# Reading a designed interface on an arrestin C-terminal-like domain, change by change

The target is an arrestin C-terminal-like domain-containing protein from the rotifer Rotaria magnacalcarata, and the binder is a 64-residue minibinder. Everything here, the structures as well as the effects on binding, is best taken as a sensible guess from a predictive model, since nothing was measured.

Target: MRPRLCRRNIEKTFVIPVQNSLRIAADRQVQDQKENQNIVSLRGYLENNVVVTGTTFTLHFEVDNPNGSTINKISTYLVQNRQFAASPKEQFIINEHKIKDPQRLQKNQVKDKIDFILPTTLPATCSYHPPSWLPVQDIDIDYYVLIQLHMNRSIEDIVLELPVIVTAVTEPTIDIPPSYESIFSTTQ

Starting design: ESIYADVFRRLFASGFNGQDDVKTFHFDRIDDKGRRQVVDATVPTRNNHDGTASVTMFLTIEDQ

Backbone model:
Amino acid sequence: MRPRLCRRNIEKTFVIPVQNSLRIAADRQVQDQKENQNIVSLRGYLENNVVVTGTTFTLHFEVDNPNGSTINKISTYLVQNRQFAASPKEQFIINEHKIKDPQRLQKNQVKDKIDFILPTTLPATCSYHPPSWLPVQDIDIDYYVLIQLHMNRSIEDIVLELPVIVTAVTEPTIDIPPSYESIFSTTQ
Amino acid sequence: ESIYADVFRRLFASGFNGQDDVKTFHFDRIDDKGRRQVVDATVPTRNNHDGTASVTMFLTIEDQ
Repeated sequence: MRPRLCRRNIEKTFVIPVQNSLRIAADRQVQDQKENQNIVSLRGYLENNVVVTGTTFTLHFEVDNPNGSTINKISTYLVQNRQFAASPKEQFIINEHKIKDPQRLQKNQVKDKIDFILPTTLPATCSYHPPSWLPVQDIDIDYYVLIQLHMNRSIEDIVLELPVIVTAVTEPTIDIPPSYESIFSTTQ
Repeated sequence: ESIYADVFRRLFASGFNGQDDVKTFHFDRIDDKGRRQVVDATVPTRNNHDGTASVTMFLTIEDQ
């Protein structure tokens, strides 16, 4: 293998706007509910939708199935969306839990709690839209919990999405709230 | 995309939150002429405590 003769070193500093911690007024409780045509209903609930990396938060959900429609499984996910500039949004599953036990799923009511563990390395929720003169592309990172009831083939599945705001644990003097740049950016 | 945009994307995906830190990246990319580049990036960041952060990129780029 030849020595590497086409090597360049670059040093460059950028000063970029960052989020201000004093701008956080996030909703703490979130819930949603949906019903399909077979009167199966799904309710999801988070006591606090602002969560810190390296911690655990709990999803509560309840399924009412008075007509005994077949539920094949219940899947829950913590989903991360990333979108860079005009590229298509990318989705990543951070955590996944499934309930497949037929005895549990055949009941007229299913009520459960799912704990989601946040890795310490998880990026915080952000909406960063820099001025156009910086060589930085727009960056959007957001999270939600997804609950899916997988019904039998001719029955409509039920899907709920509950928004989650992820924050990072930092030195006491630094918090990063929703992007300050979204107020002053030109276009998105 | 420019190499700076590529490094910023990696920086934000690594959990950058405006605090003092040093991140490092090693990756391949294809430049706008279709040539392969191998990049080593060292990226110290500093909170300026005025609503901005300084991001310094020390890049070693090897063109193939």

In the starting model, two parts of the binder do most of the work. Strand 3 (T52 to E62) lies alongside the target strand running from R8 to I16. Backbone hydrogen bonds pair binder A53, V55, M57, L59 and I61 with target I16, F14, K12, I10 and R8, and the loop residues G51 and D63 extend the pairing to V18 and C6. Helix 1 covers the greasy surface next door: binder Y4, F8 and F12 meet target residues such as I10, F14, I16, V136 and I139. Charge matters at the strand's end, where binder E62 and D63 face target R4 and R8.

Each mutant below is compared with the template, meaning the best design so far.

## A to Q at position 5, A to L at position 13, N to D at position 17

Binder A5 and A13 sit on helix 1, and N17 is in the loop after it. A5 rests on target Q137, A13 only grazes R82 and P123, and N17 grazes A168.

Computed binding goes up, so this mutant becomes the template. Q5 stays on Q137, D17 has no steady contact, and L13 now lies against target R82 and F84. The larger nonpolar side chain at 13 is a plausible source of the gain, though the three changes arrive together.

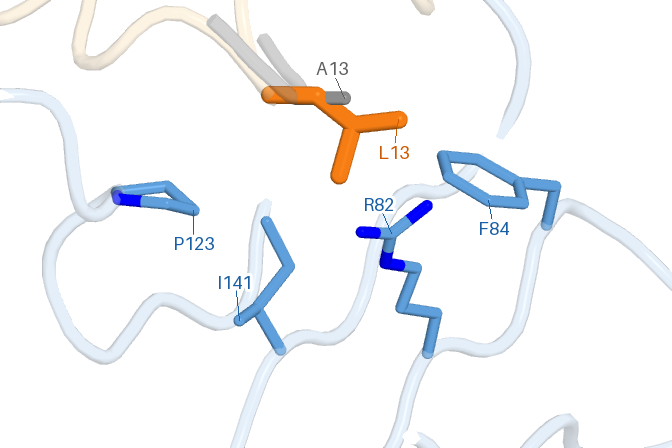
A to L at position 13 of the binder, with the old side chain in gray, the new one in orange, and target residues R82, F84, P123 and I141 in blue. Dashes in these pictures mark polar contacts in a single prediction; a bond that most other predictions lack is treated as absent in the text.

## S to T at position 54, L to I at position 59

Both residues are on binder strand 3. S54 lightly touches target T13, F14 and V15, while L59 pairs with the backbone of I10 and also packs against it.

Computed binding stays level, and the template is kept. T54 touches the same residues as before. I59 keeps the backbone pairing but loses its side-chain packing on I10, as does binder I61. Both swaps are conservative in size and polarity, which probably explains the small effect.

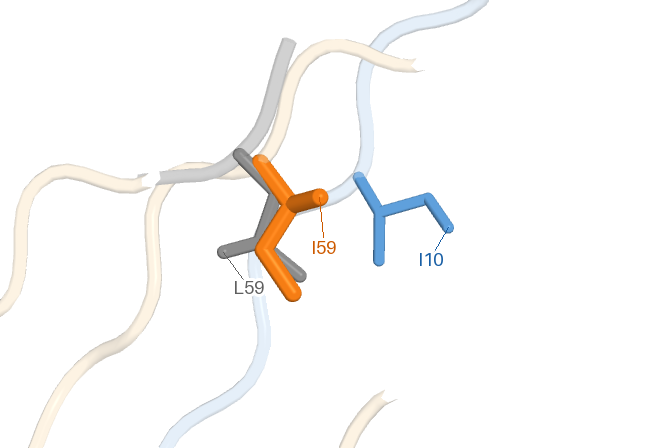
L to I at position 59 of the binder, beside target I10.

## Q to M at position 5, L to G at position 13, M to F at position 57

In the template, binder Q5 lies on target Q137, L13 covers R82 and F84, and strand residue M57 pairs with the K12 backbone while packing on F14.

This time computed binding goes down, and the template stands. M5 adds contact with target F84, and F57 keeps everything M57 had. G13 is left grazing T121 and P123. Glycine has no side chain to cover R82 and F84, so position 13 is a reasonable suspect, but this mutant alone can't prove it.

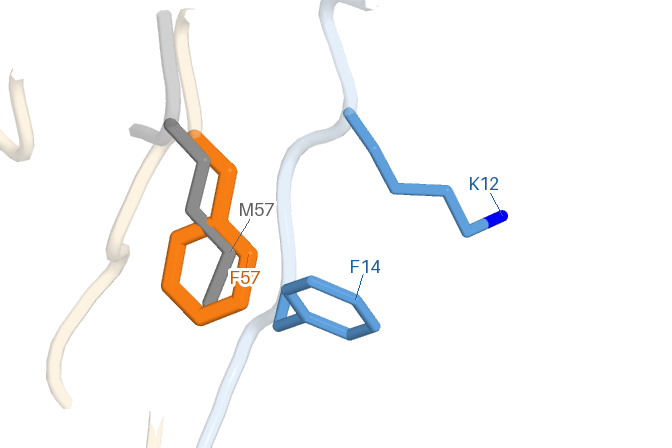
M to F at position 57 of the binder, near target K12 and F14.

## F to Y at position 16, G to P at position 51

These are both loop residues. Binder F16 packs on target I16 and V18, and G51 shares a backbone hydrogen bond with V18.

The result is a drop in computed binding, and neither change is carried forward. Y16 moves to target Q19, and P51 has no steady contact at all. New hydrogen bonds from binder S2 and Q5 to the backbones of P135 and Q137 don't make up for it. Proline lacks the backbone N–H that glycine has, so it is a poor candidate for strand-like pairing; how much the tyrosine adds is unknown.

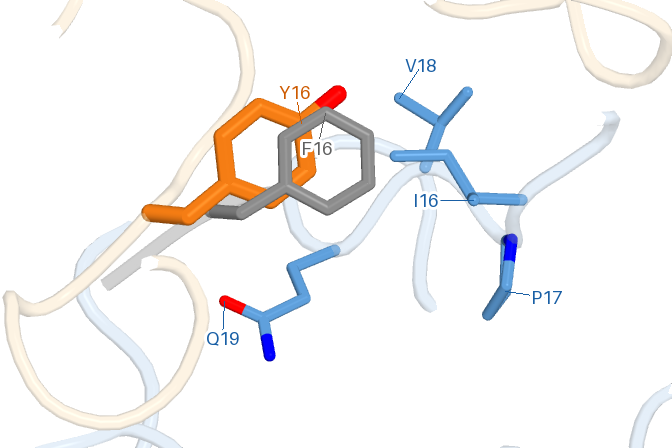
F to Y at position 16 of the binder, with target residues I16, P17, V18 and Q19.

## F to Y at position 8

Binder F8 is in the middle of helix 1, against target F14, I16, P135 and V136. The change adds a single hydroxyl group.

Computed binding goes down, and F8 stays. Y8 packs on target I16, Y128, V136 and I139 and even gains a hydrogen bond to Y128, but leaves F14 and P135. Probably the polar hydroxyl is a poor match for a mostly nonpolar patch, and one new hydrogen bond doesn't repay the cost.

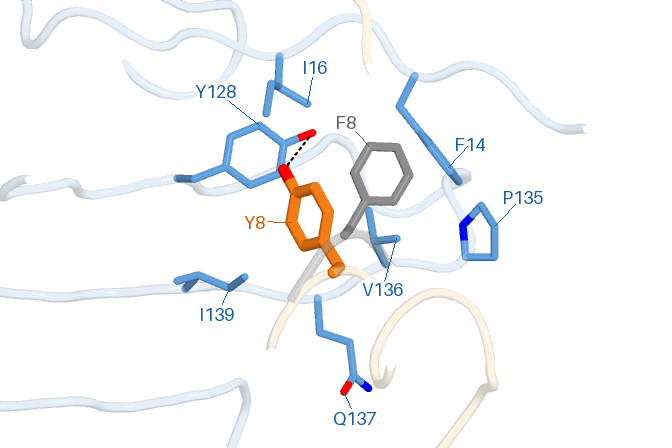
F to Y at position 8 of the binder, among target residues F14, I16, Y128, P135, V136, Q137 and I139.

## S to I at position 54, V to F at position 55

These neighbors are on binder strand 3. S54 grazes target T13, F14 and V15; V55 pairs with the F14 backbone and packs on I16.

This mutant also loses computed binding, so the template is unchanged. Both new residues keep the contacts of the old ones. The losses are nearby: binder F8 leaves P135, F16 leaves V18 and T52 leaves I16. Both side chains are bulkier, and may be crowding their neighbors, though the pair can't be separated.

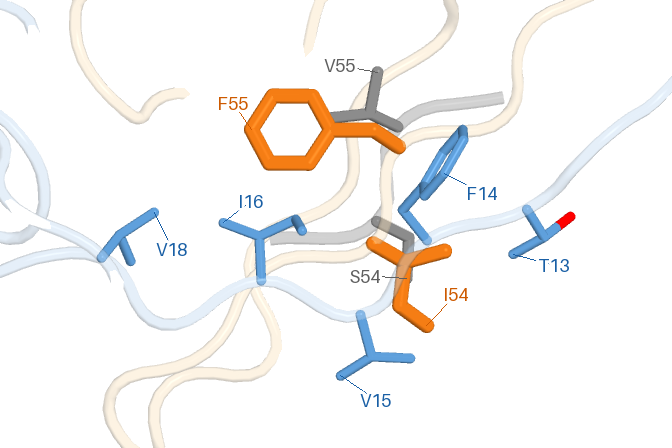
S to I at position 54 and V to F at position 55 of the binder, with target residues T13, F14, V15, I16 and V18.

## Q to I at position 5, R to I at position 9

On binder helix 1, Q5 rests on target Q137 and R9 on F84. Here both polar side chains become greasy ones.

Computed binding goes down, and the template is retained. Yet I5 still packs on Q137 and I9 still packs on F84, so the contacts don't explain the loss.

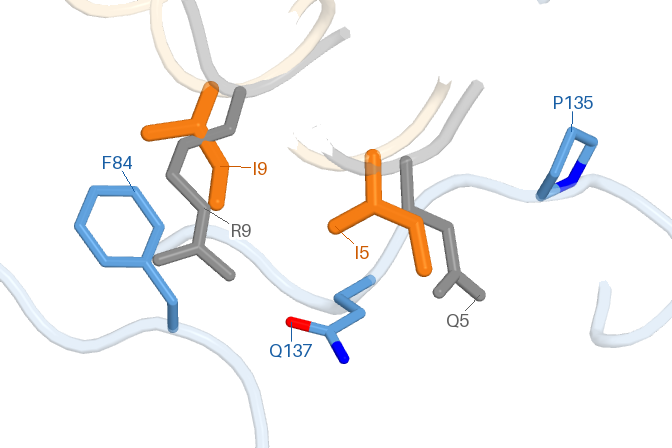
Q to I at position 5 and R to I at position 9 of the binder, near target F84, P135 and Q137.

## Q to M at position 5, L to F at position 13

The same two helix positions, 5 and 13, change again, with Q5 on target Q137 and L13 on R82 and F84 beforehand.

Once more computed binding falls, and the template remains. M5 now reaches target F84, P135, V136 and Q137. F13 keeps R82 and gains I141 but gives up F84, while binder F8 loses P135. More contact at position 5 evidently isn't enough; the extra bulk may disturb the helix's fit, but the two changes aren't separated.

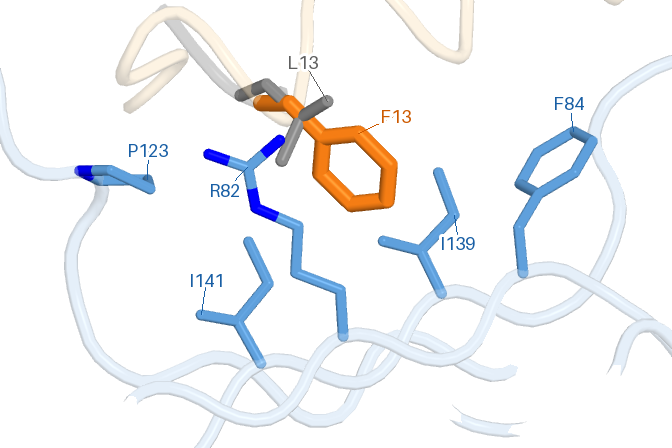
L to F at position 13 of the binder, with target residues R82, F84, P123, I139 and I141.

## S to N at position 14, Q to E at position 37, L to I at position 59

Binder S14, on helix 1, grazes target T121. Q37, on strand 2, grazes R8. L59 pairs with and packs on I10.

Computed binding hardly changes, so nothing is carried forward. N14 still grazes T121, and E37 forms a salt bridge with target R8. I59 keeps its backbone pairing but loses packing on I10, as does binder I61. Since R8 already has an acidic partner in binder D63, a second one may add little.

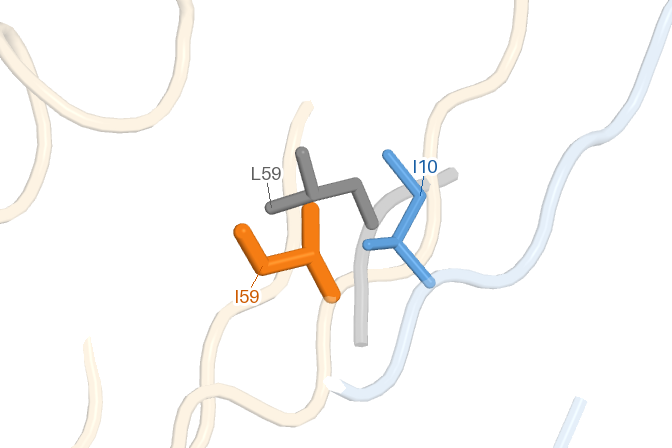
L to I at position 59 of the binder, beside target I10.

## F to M at position 12, E to K at position 62

Binder F12, on helix 1, packs on target I16, Y128 and I139. At the end of strand 3, E62 forms a salt bridge with target R7 in the current template.

Computed binding goes down, and both original residues stay. M12 keeps only I139, and K62 now lies against R7. Putting a positive lysine beside a positive arginine is unfavorable, and the lost aromatic contacts could hurt too; the share of each is unknown.

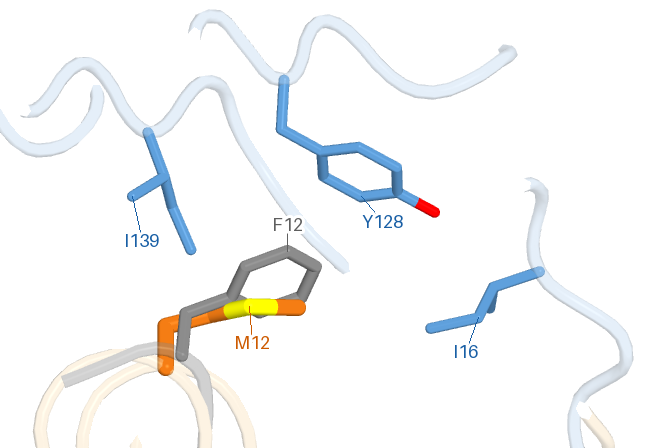
F to M at position 12 of the binder, with target residues I16, Y128 and I139.

## Q to A at position 5

This change restores the starting residue at one helix position, where binder Q5 packs on target Q137.

Computed binding is about the same, and Q5 is kept. A5 also packs on Q137, so the longer polar side chain seems to matter little here. By inference, the gain seen when Q5 first came in more likely belongs to L13, D17 or both.

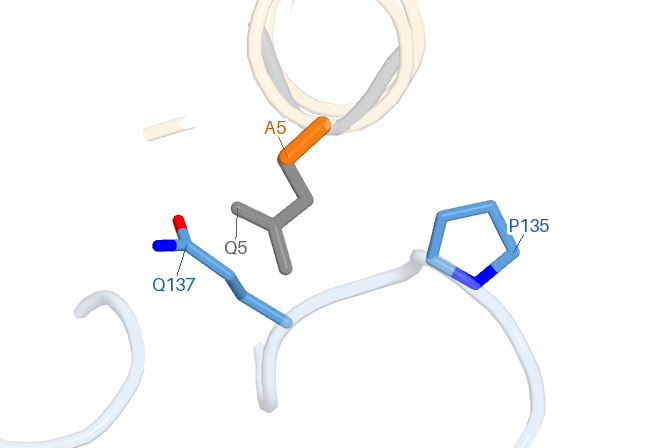
Q to A at position 5 of the binder, near target P135 and Q137.

## D to E at position 21, M to F at position 57

Binder D21, on strand 1, has no steady target contact. M57 pairs with the backbone of target K12 and packs on F14.

There is no real shift in computed binding, and the template holds. E21 still touches nothing steadily, F57 repeats M57's contacts, and binder E1 gains a hydrogen bond to target Q137. Both M and F are large and nonpolar, which likely suits F14 equally well.

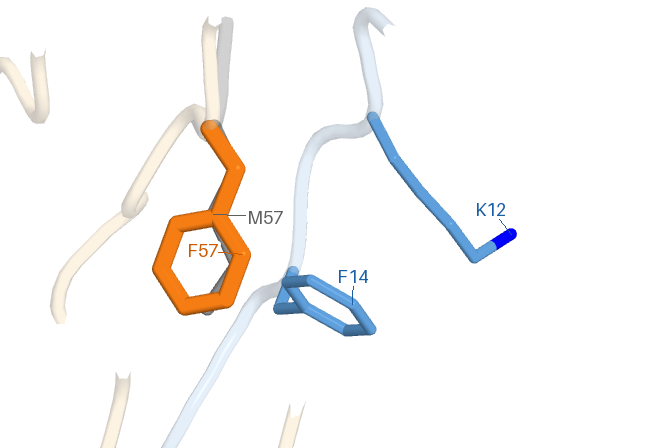
M to F at position 57 of the binder, near target K12 and F14.

## V to I at position 55, D to F at position 63

Binder V55 pairs with target F14 and packs on I16. D63, in the final loop, pairs with the C6 backbone and forms a salt bridge with R8.

Computed binding is nearly unchanged, and the template stays. I55 keeps both of V55's contacts. F63 loses the salt bridge but packs on C6 and R8, while binder I61 leaves R8. Packing by the phenylalanine may offset the lost charge pair.

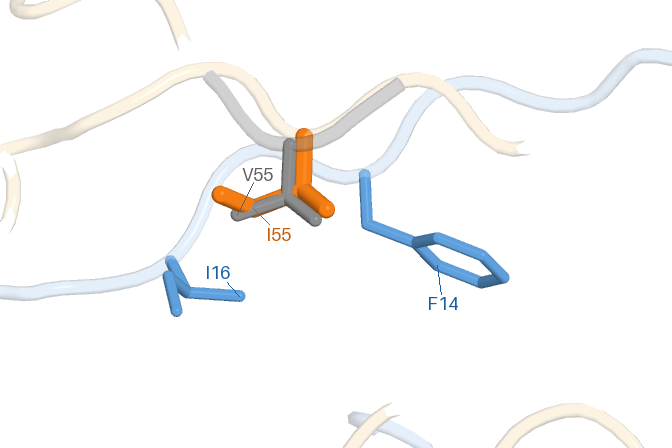
V to I at position 55 of the binder, near target F14 and I16.

## F to I at position 8

The middle of binder helix 1 changes again, by itself. F8 touches target F14, I16, P135 and V136.

Computed binding goes up, and I8 joins the template. It packs on target I16, V136 and I139, giving up F14 and P135. Around it, binder S2 and Q5 gain hydrogen bonds to the backbones of P135 and Q137, and F12 moves from Y128 to F84. A smaller, fully nonpolar side chain probably lets the helix settle better.

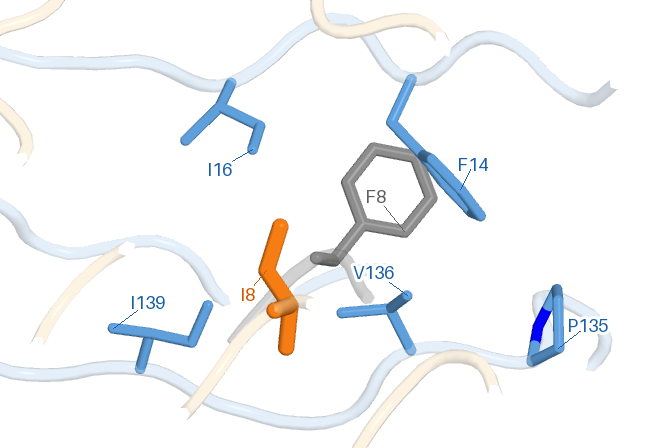
F to I at position 8 of the binder, with target residues F14, I16, P135, V136 and I139.

## H to N at position 49

Binder H49 is in the loop before strand 3, lightly touching target S21 and D175.

Computed binding goes down, so H49 stays. N49 has no steady target contact, but the contacts lost were so light that they explain little of the drop.

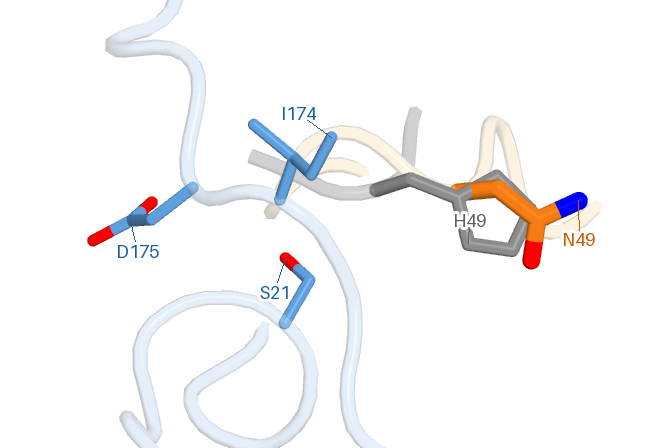
H to N at position 49 of the binder, near target S21, I174 and D175.

## F to R at position 58, I to Y at position 61

Both residues are on binder strand 3. F58 packs on target E11, and I61 pairs with the R8 backbone while packing on R8 and I10.

Computed binding goes up, and both changes are carried forward. R58 forms a salt bridge with target E11, and Y61 keeps all of I61's contacts. Some packing by binder Y4, F12 and F16 is lost. Opposite charges at 58 and E11 offer a likely reason, but the tyrosine's share is unresolved.

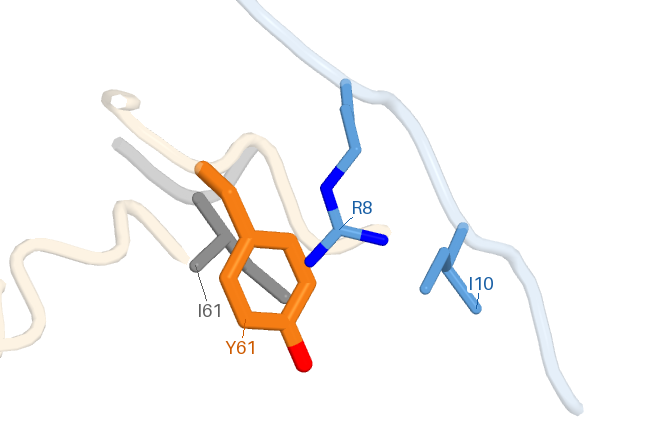
I to Y at position 61 of the binder, near target R8 and I10.

## The best design

The last template is the best overall, with computed binding far above the starting design and a confidently predicted interface. It carries Q5, I8, L13, D17, R58 and Y61.

Final design: ESIYQDVIRRLFLSGFDGQDDVKTFHFDRIDDKGRRQVVDATVPTRNNHDGTASVTMRLTYEDQ

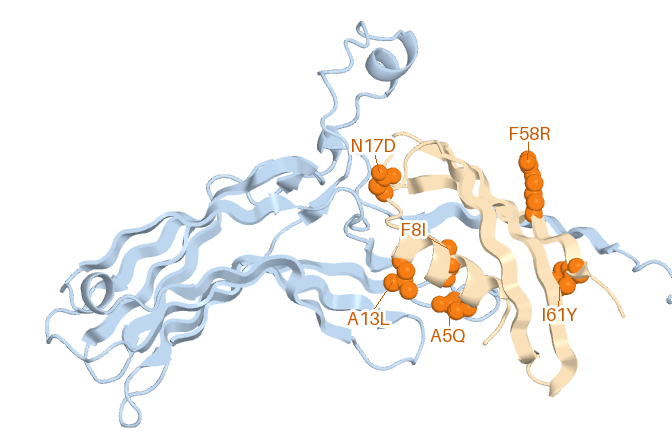
The whole final complex, with the target in pale blue, the binder in pale orange, and the side chains that differ from the start as orange spheres.

## What this target wants from a binder

The predictions favor a strand that pairs with the target's R8 to I16 stretch, extended by G51 and D63. Proline at 51 is best avoided, though it was tested only alongside Y16. Within the strand, V or I suits position 55, M or F suits 57, and L or I suits 59. Bulkier residues at 54 and 55 appear only in a losing pair.

On the helix, position 8 favors a medium-sized nonpolar side chain: I beats F, and Y does worse than F. Leucine looks best at 13, while G and F there come only in losing combinations. An aromatic at 12 and arginine at 9 seem worth keeping, with similar doubt. Position 5 accepts A or Q; M and I there appear only in losing mutants.

For charge, the predictions favor a positive residue at 58 facing target E11, and argue against a positive one at 62, near target R7. Tyrosine at 61 fits, but its own contribution remains open.